Reading an antibody's interface with an ABM domain-containing protein

The starting design is an antibody Fv whose loops sit across a loop, strands and a helical patch of an ABM domain-containing protein from Hyphomicrobiales. Nothing here has been tested at the bench: every structure and every effect on binding comes from computation.

The target: MFIAMNRFKVVKGEEAAFETVWSSRKTRLDEMNGFIAFRLLKGPEKEDHTLYSSHTTWASKEDFTAWTKSDQFRESHRNAGQPRATPMYLGHPEFEGFETVLSEANPHLPRQAAE

The starting design: VH: QVQLVQSGAEVKKPGSSVKVSCKASGYEFIYSYIHWVRQAPGQGLEWIGYINVLNDSTEYNQKFKDKATITADESTNTAYMELSSLRSEDTAVYYCARFGYDSSYWGQGTLVTVSS VL: DIQMTQSPSTLSASVGDRVTITCSASSSVVVIHWYQQKPGKAPKLLIYTTSKLQSGVPARFSGSGSGTEFTLTISSLQPDDFATYYCHQDYIYPWTFGQGTKVEVK

Here is the predicted structure of the unmutated complex.
């Protein structure tokens, strides 16, 4: 299982606008082979930004890579670069990918639906 | 250890083109943005643009949009910048760079000299 | 485009001097970064996000400012500090650098 995180340094005061962009975005991830789950994570507030991360879970790294080269990926990002007077984040996003080497679940809990 | 190693100096005639290479090591190249910055002799730094290796998307400074073409080859961990229709004012040192939140890594620079 | 203007363009100083370099942005940029460059070398990150020192940078370097006005200070200049310094903004494309400040031996 492969976990992909893309980190954003969101300018303070732009948090709600940033979250709205993501909540209204049509990703078409559910059409991709091996896609498991998506989350947008709100992290700690820093002096100059609030850290956010997109978080996707994939059956394999190859499935994730196919998504990044897909028409679905391009279409969901088509208007990401539309002119906006004030950018919502600093610099560019920072990506980290992780291959799962150990997985444990609590055997005493029902398997949760993707939440 | 992150390293960016650039191709050697080039001497070119006006009207020709040049392709500068930037080979990355010490991290996963596919997950990086590779930026290009130029510095004309005795001048400051000018940002040219970047490539996001993950999806091949690019962003260019409008000043260089018709001059520079940035590409990447994941199979060789190498980014490229091609400069077209070279003129004498394109004489500069060209750097590739990786910018992080709290870090930057730069190539050693490639001098491109355009002279008749 | 955001113009980053540094002052002074050239500064003559002696070892032990307090050195102050200013960077003025044509519009608000949130944070800036400071780079040091020596002849024949690539720029080196000194300070990121206005005031935070990069690993291995001596404590005599400090940065401050907000909005459009930013300052790099060297509290007691050392021989290794004679170099050119650049401010940089990465908020609005195109990313831009200041024109540079050369700190040279008096």
């Amino acid at each position: 299982m492969f976990i992909a995180m893309n980190r954003f340094k969101v300018v303070k005061g732009e948090e709600a606008a940033f979250e709205t962009v993501w909540s209204s975005r049509k990703t078409r991830l559910d059409e991709m082979n091996g896609f498991i789950a998506f989350r947008l994570l709100k992290g700690p507030e820093k002096e100059d930004h609030t850290l956010y991360s997109s978080h996707t879970t994939w059956a394999s790294k190859e499935d994730f890579t196919a998504w990044t080269k897909s028409d679905q990926f391009r279409e969901s990002h088509r208007n990401a670069g539309q002119p906006r007077a004030t950018p919502m984040y600093l610099g560019h996003p920072e990506f980290e990918g992780f291959e799962t080497v150990l997985s444990e679940a609590n055997p005493h809990l029902p398997r949760q639906a993707a939440e | 250890q992150v390293q960016l190693v650039q191709s050697g100096a080039e001497v070119k005639k006006p009207g020709s083109s040049v392709k500068v290479s930037c080979k990355a090591s010490g991290y996963e190249f596919i997950y990086s943005y590779i930026h290009w910055v130029r510095q004309a002799p005795g001048q400051g730094l000018e940002w040219i643009g970047y490539i996001n290796v993950l999806n091949d998307s690019t962003e260019y400074n409008q000043k260089f949009k018709d001059k520079a073409t940035i590409t990447a080859d994941e199979s060789t961990n190498t980014a490229y910048m091609e400069l077209s229709s070279l003129r004498s004012e394109d004489t500069a040192v060209y750097y590739c760079a990786r910018f992080g939140y709290d870090s930057s890594y730069w190539g050693q620079g490639t001098l491109v000299t355009v002279s008749s | 485009d955001i113009q980053m203007t540094q002052s002074p363009s050239t500064l003559s100083a002696s070892v032990g001097d307090r050195v102050t370099i200013t960077c003025s942005a044509s519009s608000s940029v949130v944070v800036i970064h400071w780079y040091q460059q020596k002849p024949g070398k690539a720029p080196k990150l000194l300070i990121y996000t206005t005031s935070k020192l990069q690993s291995g940078v001596p404590a005599r370097f400090s940065g401050s400012g907000s909005g459009t006005e930013f300052t790099l200070t060297i509290s007691s200049l050392q021989p290794d500090d004679f170099a050119t310094y650049y401010c940089h903004q990465d908020y609005i494309y195109p990313w831009t650098f200041g024109q540079g400040t050369k700190v040279e031996v008096k």

The binder's heavy and light chain residues carry the prefixes H: and L:, numbered sequentially along each chain. Residues without a prefix, such as histidine H92, belong to the target.

H:Y33, H:H35 and L:W95 gather around H92, while L:Y91 lies against V11, P87 and L90. H:Y101 reaches K9 and H49, and H:L54 and H:N55 meet the helical patch at F64, T68 and F73. Each variant is compared with the template, the best design so far.

How would I to V at position L:92 change engagement with the target? Predicted engagement stays about the same, so the template stands. Valine rests on P87 as isoleucine does, suggesting that the extra carbon matters little. Elsewhere, H:L54 loses a backbone hydrogen bond to K69 without evident cost.

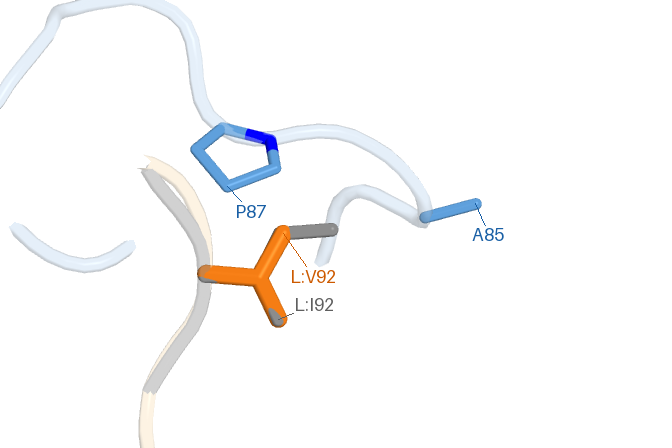
I to V at position L:92 beside A85 and P87, with the old side chain gray, the new one orange and target residues blue. In every panel, a dashed line is a polar contact in that particular model; the discussion ignores those that don't recur across predictions.

What does Y to L at position H:33 do to affinity? It sharply lowers predicted affinity, and the mutation is dropped. Tyrosine lies against H92 and P93, whereas with leucine the binder cannot be placed reliably. A flat ring may suit these cyclic residues better than a branched chain, though there are no trustworthy new contacts to confirm this.

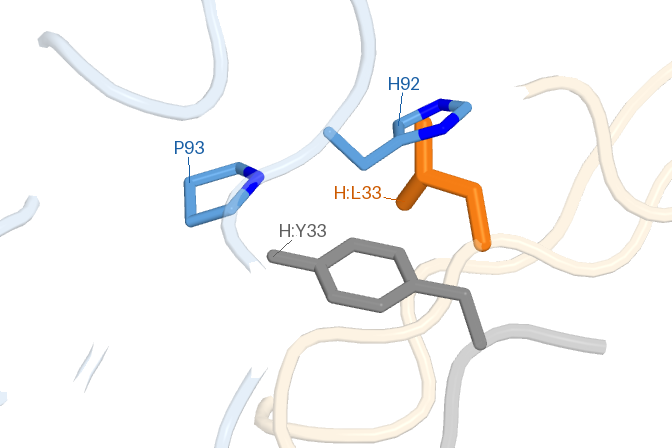
Y to L at position H:33, with H92 and P93.

How is binding affected by D to S at position H:56? Hardly at all in the prediction, and the template stays. Aspartate forms a salt bridge with K69, while serine finds no lasting partner. H:L54 also loses its contacts with F64 and K69. The charge pair seems dispensable, perhaps because water competes for it.

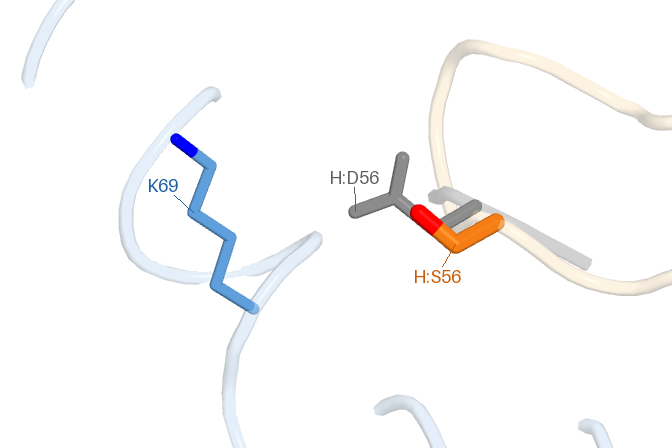
D to S at position H:56, with K69.

Would you keep or drop D to E at position L:90? Keep it: predicted binding improves, and this becomes the template. Both residues form a backbone hydrogen bond with G91, and glutamate actually loses aspartate's packing there. Elsewhere, H:Y50 gains contact with H92, L:Y91 reaches T86 and H:Y101 hydrogen-bonds to D48, although H:L54 leaves F64. The benefit may be indirect, with the longer side chain letting nearby loops settle differently.

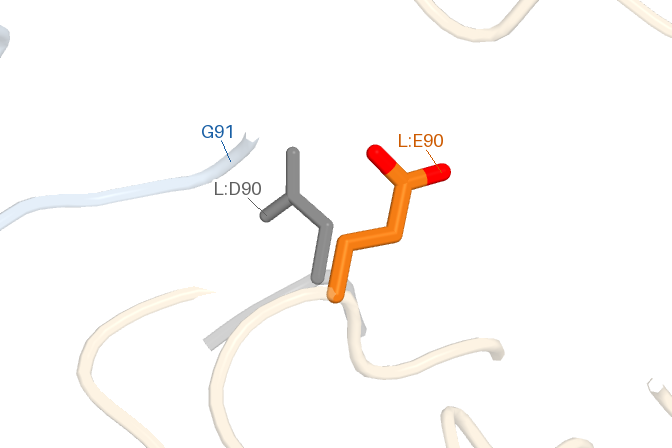
D to E at position L:90, with G91.

What is the verdict on Y to M at position H:33, Y to D at position H:101 and T to Q at position L:49? Unfavorable: modelled binding weakens, so none is kept. Methionine still meets H92, but H:H35 loses its hydrogen bond and packing there. H:D101 trades tyrosine's contacts with H49 and D48 for salt bridges to R7 and K9, while coming close to the like-charged E94. L:Q49 only grazes the target. Repulsion or the looser hold on H92 could outweigh the new charge pairs.

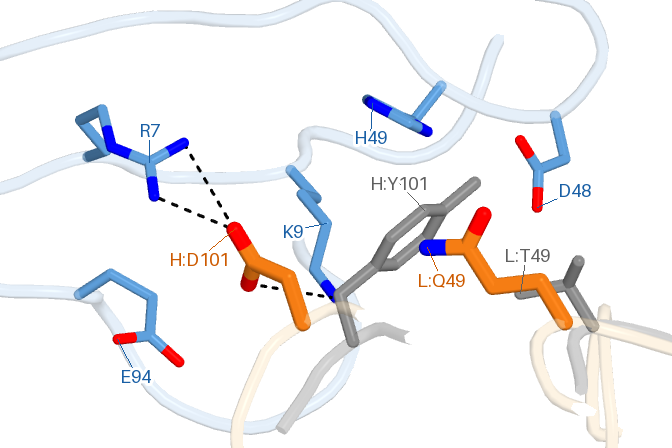
Y to D at position H:101 and T to Q at position L:49, with R7, K9, D48, H49 and E94.

True or false: Y to L at position H:31, G to D at position H:100 and Y to R at position L:91 together strengthen binding. False; predicted binding weakens, and the template stays. Leucine retains contact with F95, and H:D100, like glycine, only brushes E94. Arginine preserves the hydrogen bond to the P87 backbone but loses tyrosine's packing against V11, T86, P87 and L90, and L:I92 leaves P87 too. Uncovering that largely nonpolar patch is a plausible cause, though this variant cannot isolate it.

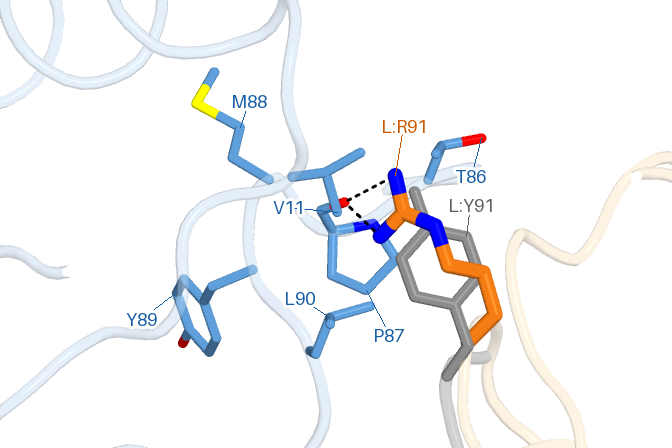
Y to R at position L:91, with V11, T86, P87 and L90.

What do Y to G at position H:33, D to E at position H:56 and Y to I at position L:93 do to affinity? They lower it in the prediction and are discarded. Glycine has no side chain to cover H92, and H:H35 again loses its hold there. The other two positions remain marginal to K69 and H92, respectively. H:Y31 gains contacts with E96 and G97, apparently too little to compensate.

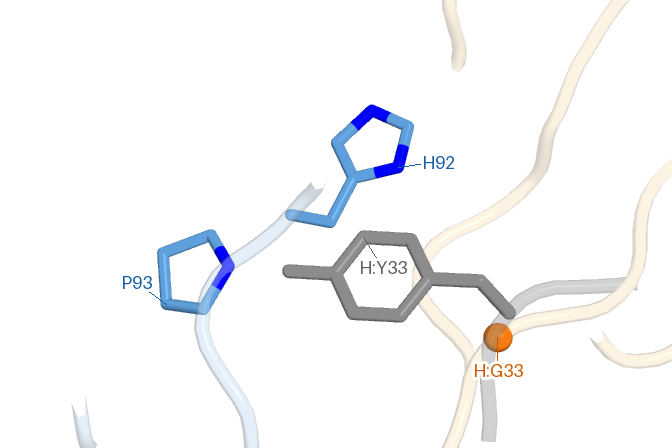
Y to G at position H:33, with H92 and P93.

How is binding affected by L to H at position H:54, Y to S at position L:91 and Y to T at position L:93? Negatively, by the computed result, so the template stands. Histidine keeps leucine's contact with T68, and threonine gives up only a faint touch on H92. Serine retains P87 packing but loses the hydrogen bond and the reach to V11, T86 and L90. L:E90 and L:W95 also let go of G91, suggesting a looser fit along this target loop.

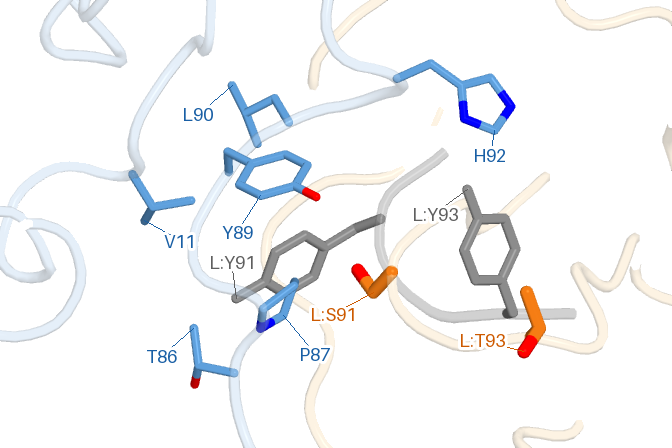
Y to S at position L:91 and Y to T at position L:93, with V11, P87, L90 and H92.

Would you keep or drop Y to F at position H:31, N to I at position H:55 and E to D at position L:90? Drop them; predicted binding suffers. Phenylalanine adds F64 to its F95 contact, and isoleucine stays against F73. Aspartate, however, loses the backbone bond to G91, while the H:Y101–D48, L:Y91–T86 and L:W95–G91 contacts disappear. Undoing the earlier gain at L:90 is a likely contributor.

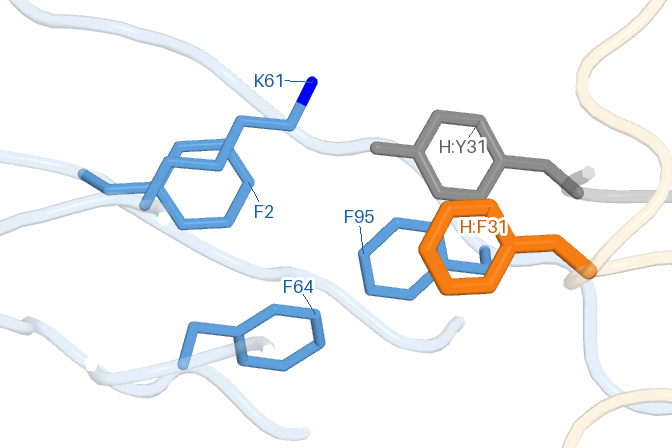
Y to F at position H:31, with F2, K61, F64 and F95.

What is the verdict on Y to W at position H:101? Favorable: predicted binding is stronger, making this the template. Tyrosine touches K9 and H49 and hydrogen-bonds to D48. Tryptophan instead spreads over R7, F8, K9, L51 and E94, hydrogen-bonds to the H92 backbone and uses its own backbone to bond with E94. Its broad ring probably suits the strand surface, where even charged residues offer nonpolar stems, and its ring NH can serve as a hydrogen-bond donor.

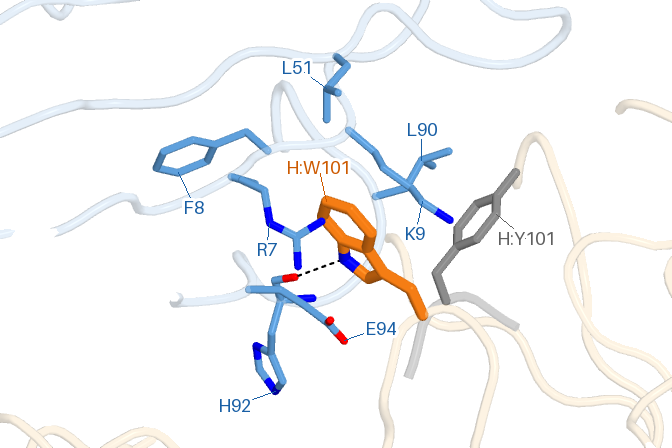
Y to W at position H:101, with R7, F8, K9, L51, H92 and E94.

True or false: L to I at position H:54 strengthens binding. False; modelled binding is essentially unchanged, and leucine stays. Leucine contacts T68 and F73, isoleucine T68 and F64. Trading one aromatic neighbor for another seems an even exchange.

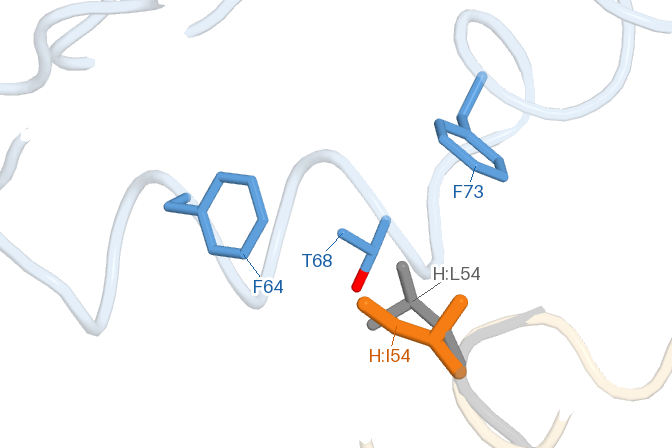
L to I at position H:54, with F64, T68 and F73.

How would Y to F at position H:33, Y to M at position H:50 and E to D at position L:90 change engagement? They are predicted to weaken it and are not kept. Each retains its contacts: phenylalanine with H92 and P93, methionine with H92, and aspartate with the G91 backbone. L:Y91, however, slips from V11 and T86. The direct contacts do not explain the decline, although the return to aspartate is again a suspect.

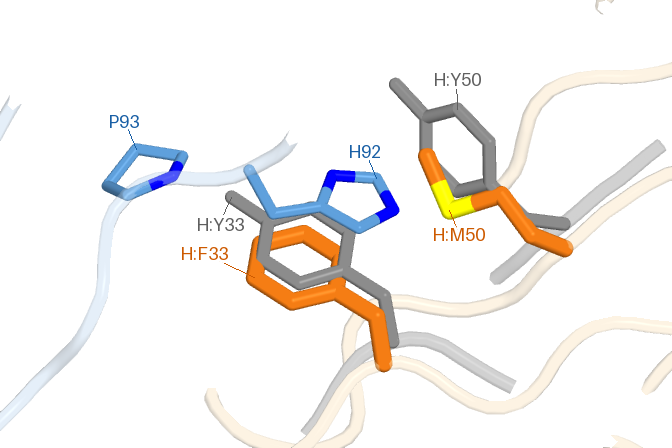
Y to F at position H:33 and Y to M at position H:50, with H92 and P93.

How is binding affected by Y to F at position H:31 alone? Predicted binding barely shifts, so the template stays. Both rings lie against F64 and F95, suggesting that the hydroxyl adds little. This also makes the mutation a less likely culprit in its earlier combination.

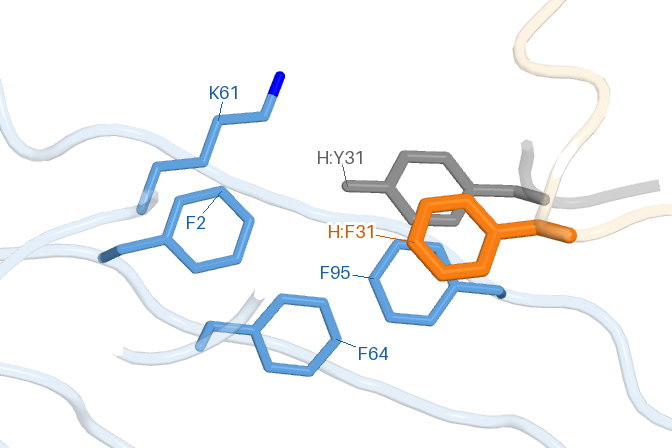
Y to F at position H:31, with F2, K61, F64 and F95.

Would you keep or drop Y to F at position H:33, E to Q at position H:59 and V to A at position L:31? Drop them; computed binding weakens. Phenylalanine still covers H92 and P93, glutamine gains only a glancing contact with P83, and alanine mostly withdraws from D48. L:Y91 loses T86 and its hydrogen bond to P87. Both variants with H:F33 fare worse, but neither isolates the missing hydroxyl.

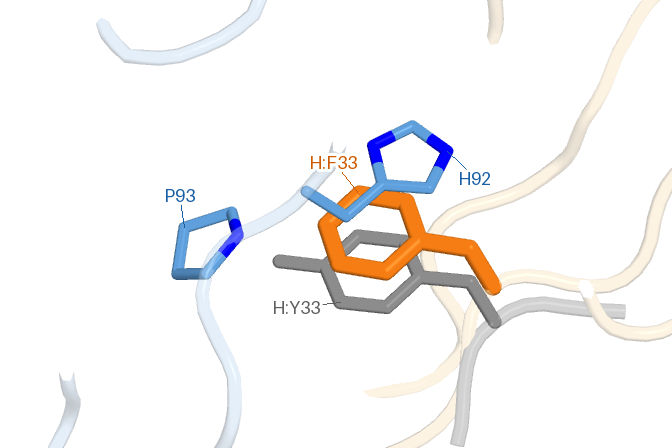
Y to F at position H:33, with H92 and P93.

What is the verdict on Y to N at position L:91? Unfavorable: predicted binding weakens, and tyrosine stays. Asparagine only skims P87 and L90, giving up the ring's broad packing and the hydrogen bond. L:V30 picks up V11, while H:E28 loses its salt bridge with K61. This single mutation supports the inference that the patch needs a large aromatic side chain.

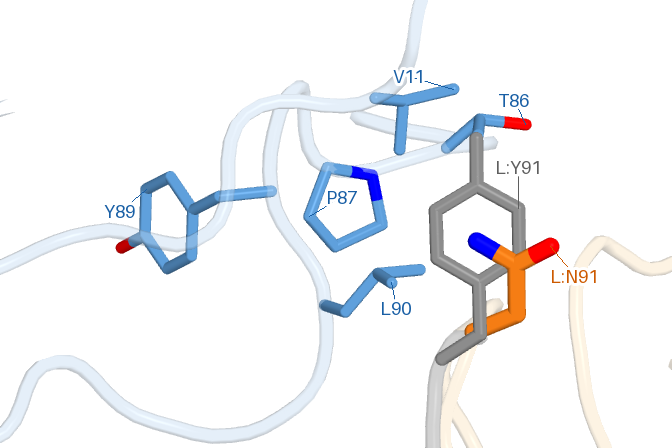
Y to N at position L:91, with V11, T86, P87 and L90.

True or false: I to L at position H:34, N to T at position H:55 and G to K at position H:100 together strengthen binding. True; predicted binding improves, and all are carried forward. Position H:34 has no lasting target contact with either residue. Threonine settles against F73 and H77, where asparagine only brushes F73. Lysine lies along E94, which glycine hardly reaches, and its positive charge may suit that neighbor, although no salt bridge appears. The credit belongs to the group.

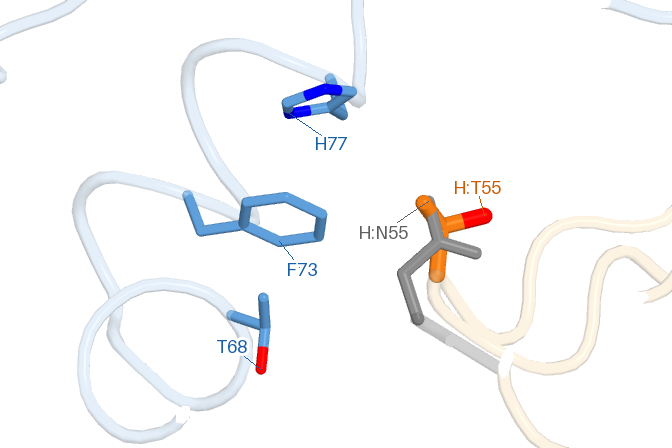
N to T at position H:55, with T68, F73 and H77.

That variant is the best overall, with a confidently modelled interface and predicted binding far better than at the start. It carries L:E90, H:W101, H:L34, H:T55 and H:K100.

The final design: VH: QVQLVQSGAEVKKPGSSVKVSCKASGYEFIYSYLHWVRQAPGQGLEWIGYINVLTDSTEYNQKFKDKATITADESTNTAYMELSSLRSEDTAVYYCARFKWDSSYWGQGTLVTVSS VL: DIQMTQSPSTLSASVGDRVTITCSASSSVVVIHWYQQKPGKAPKLLIYTTSKLQSGVPARFSGSGSGTEFTLTISSLQPDDFATYYCHQEYIYPWTFGQGTKVEVK

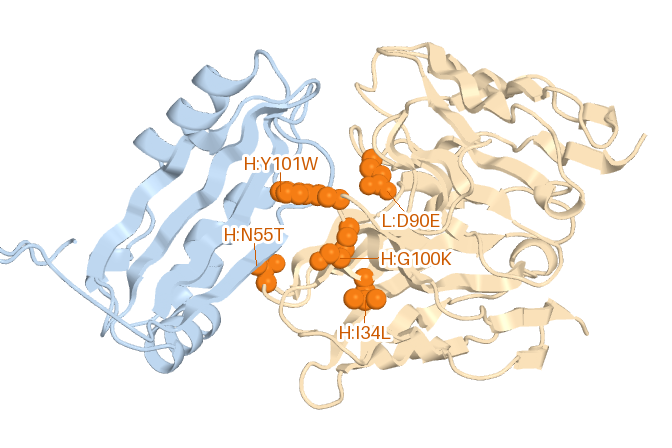
The whole final complex, with the target pale blue, the binder pale orange and side chains that differ from the start as orange spheres.

The predictions favor aromatic cover for the target's loop and strands: tyrosine at H:33 over H92 and P93, tyrosine at L:91 over V11, P87 and L90, and tryptophan at H:101 across R7, F8, K9, L51 and E94. They favor keeping H:H35, H:Y50 and L:W95 around H92, with glutamate rather than aspartate at L:90 beside G91. Threonine at H:55, lysine at H:100 and leucine at H:34 are supported only as a set.

The edges appear more forgiving, accepting either tyrosine or phenylalanine at H:31, leucine or isoleucine at H:54, and isoleucine or valine at L:92. The predictions argue against replacing the central rings with small, aliphatic or charged side chains, against loosening the hold on H92, and against counting on salt bridges to make up for lost packing.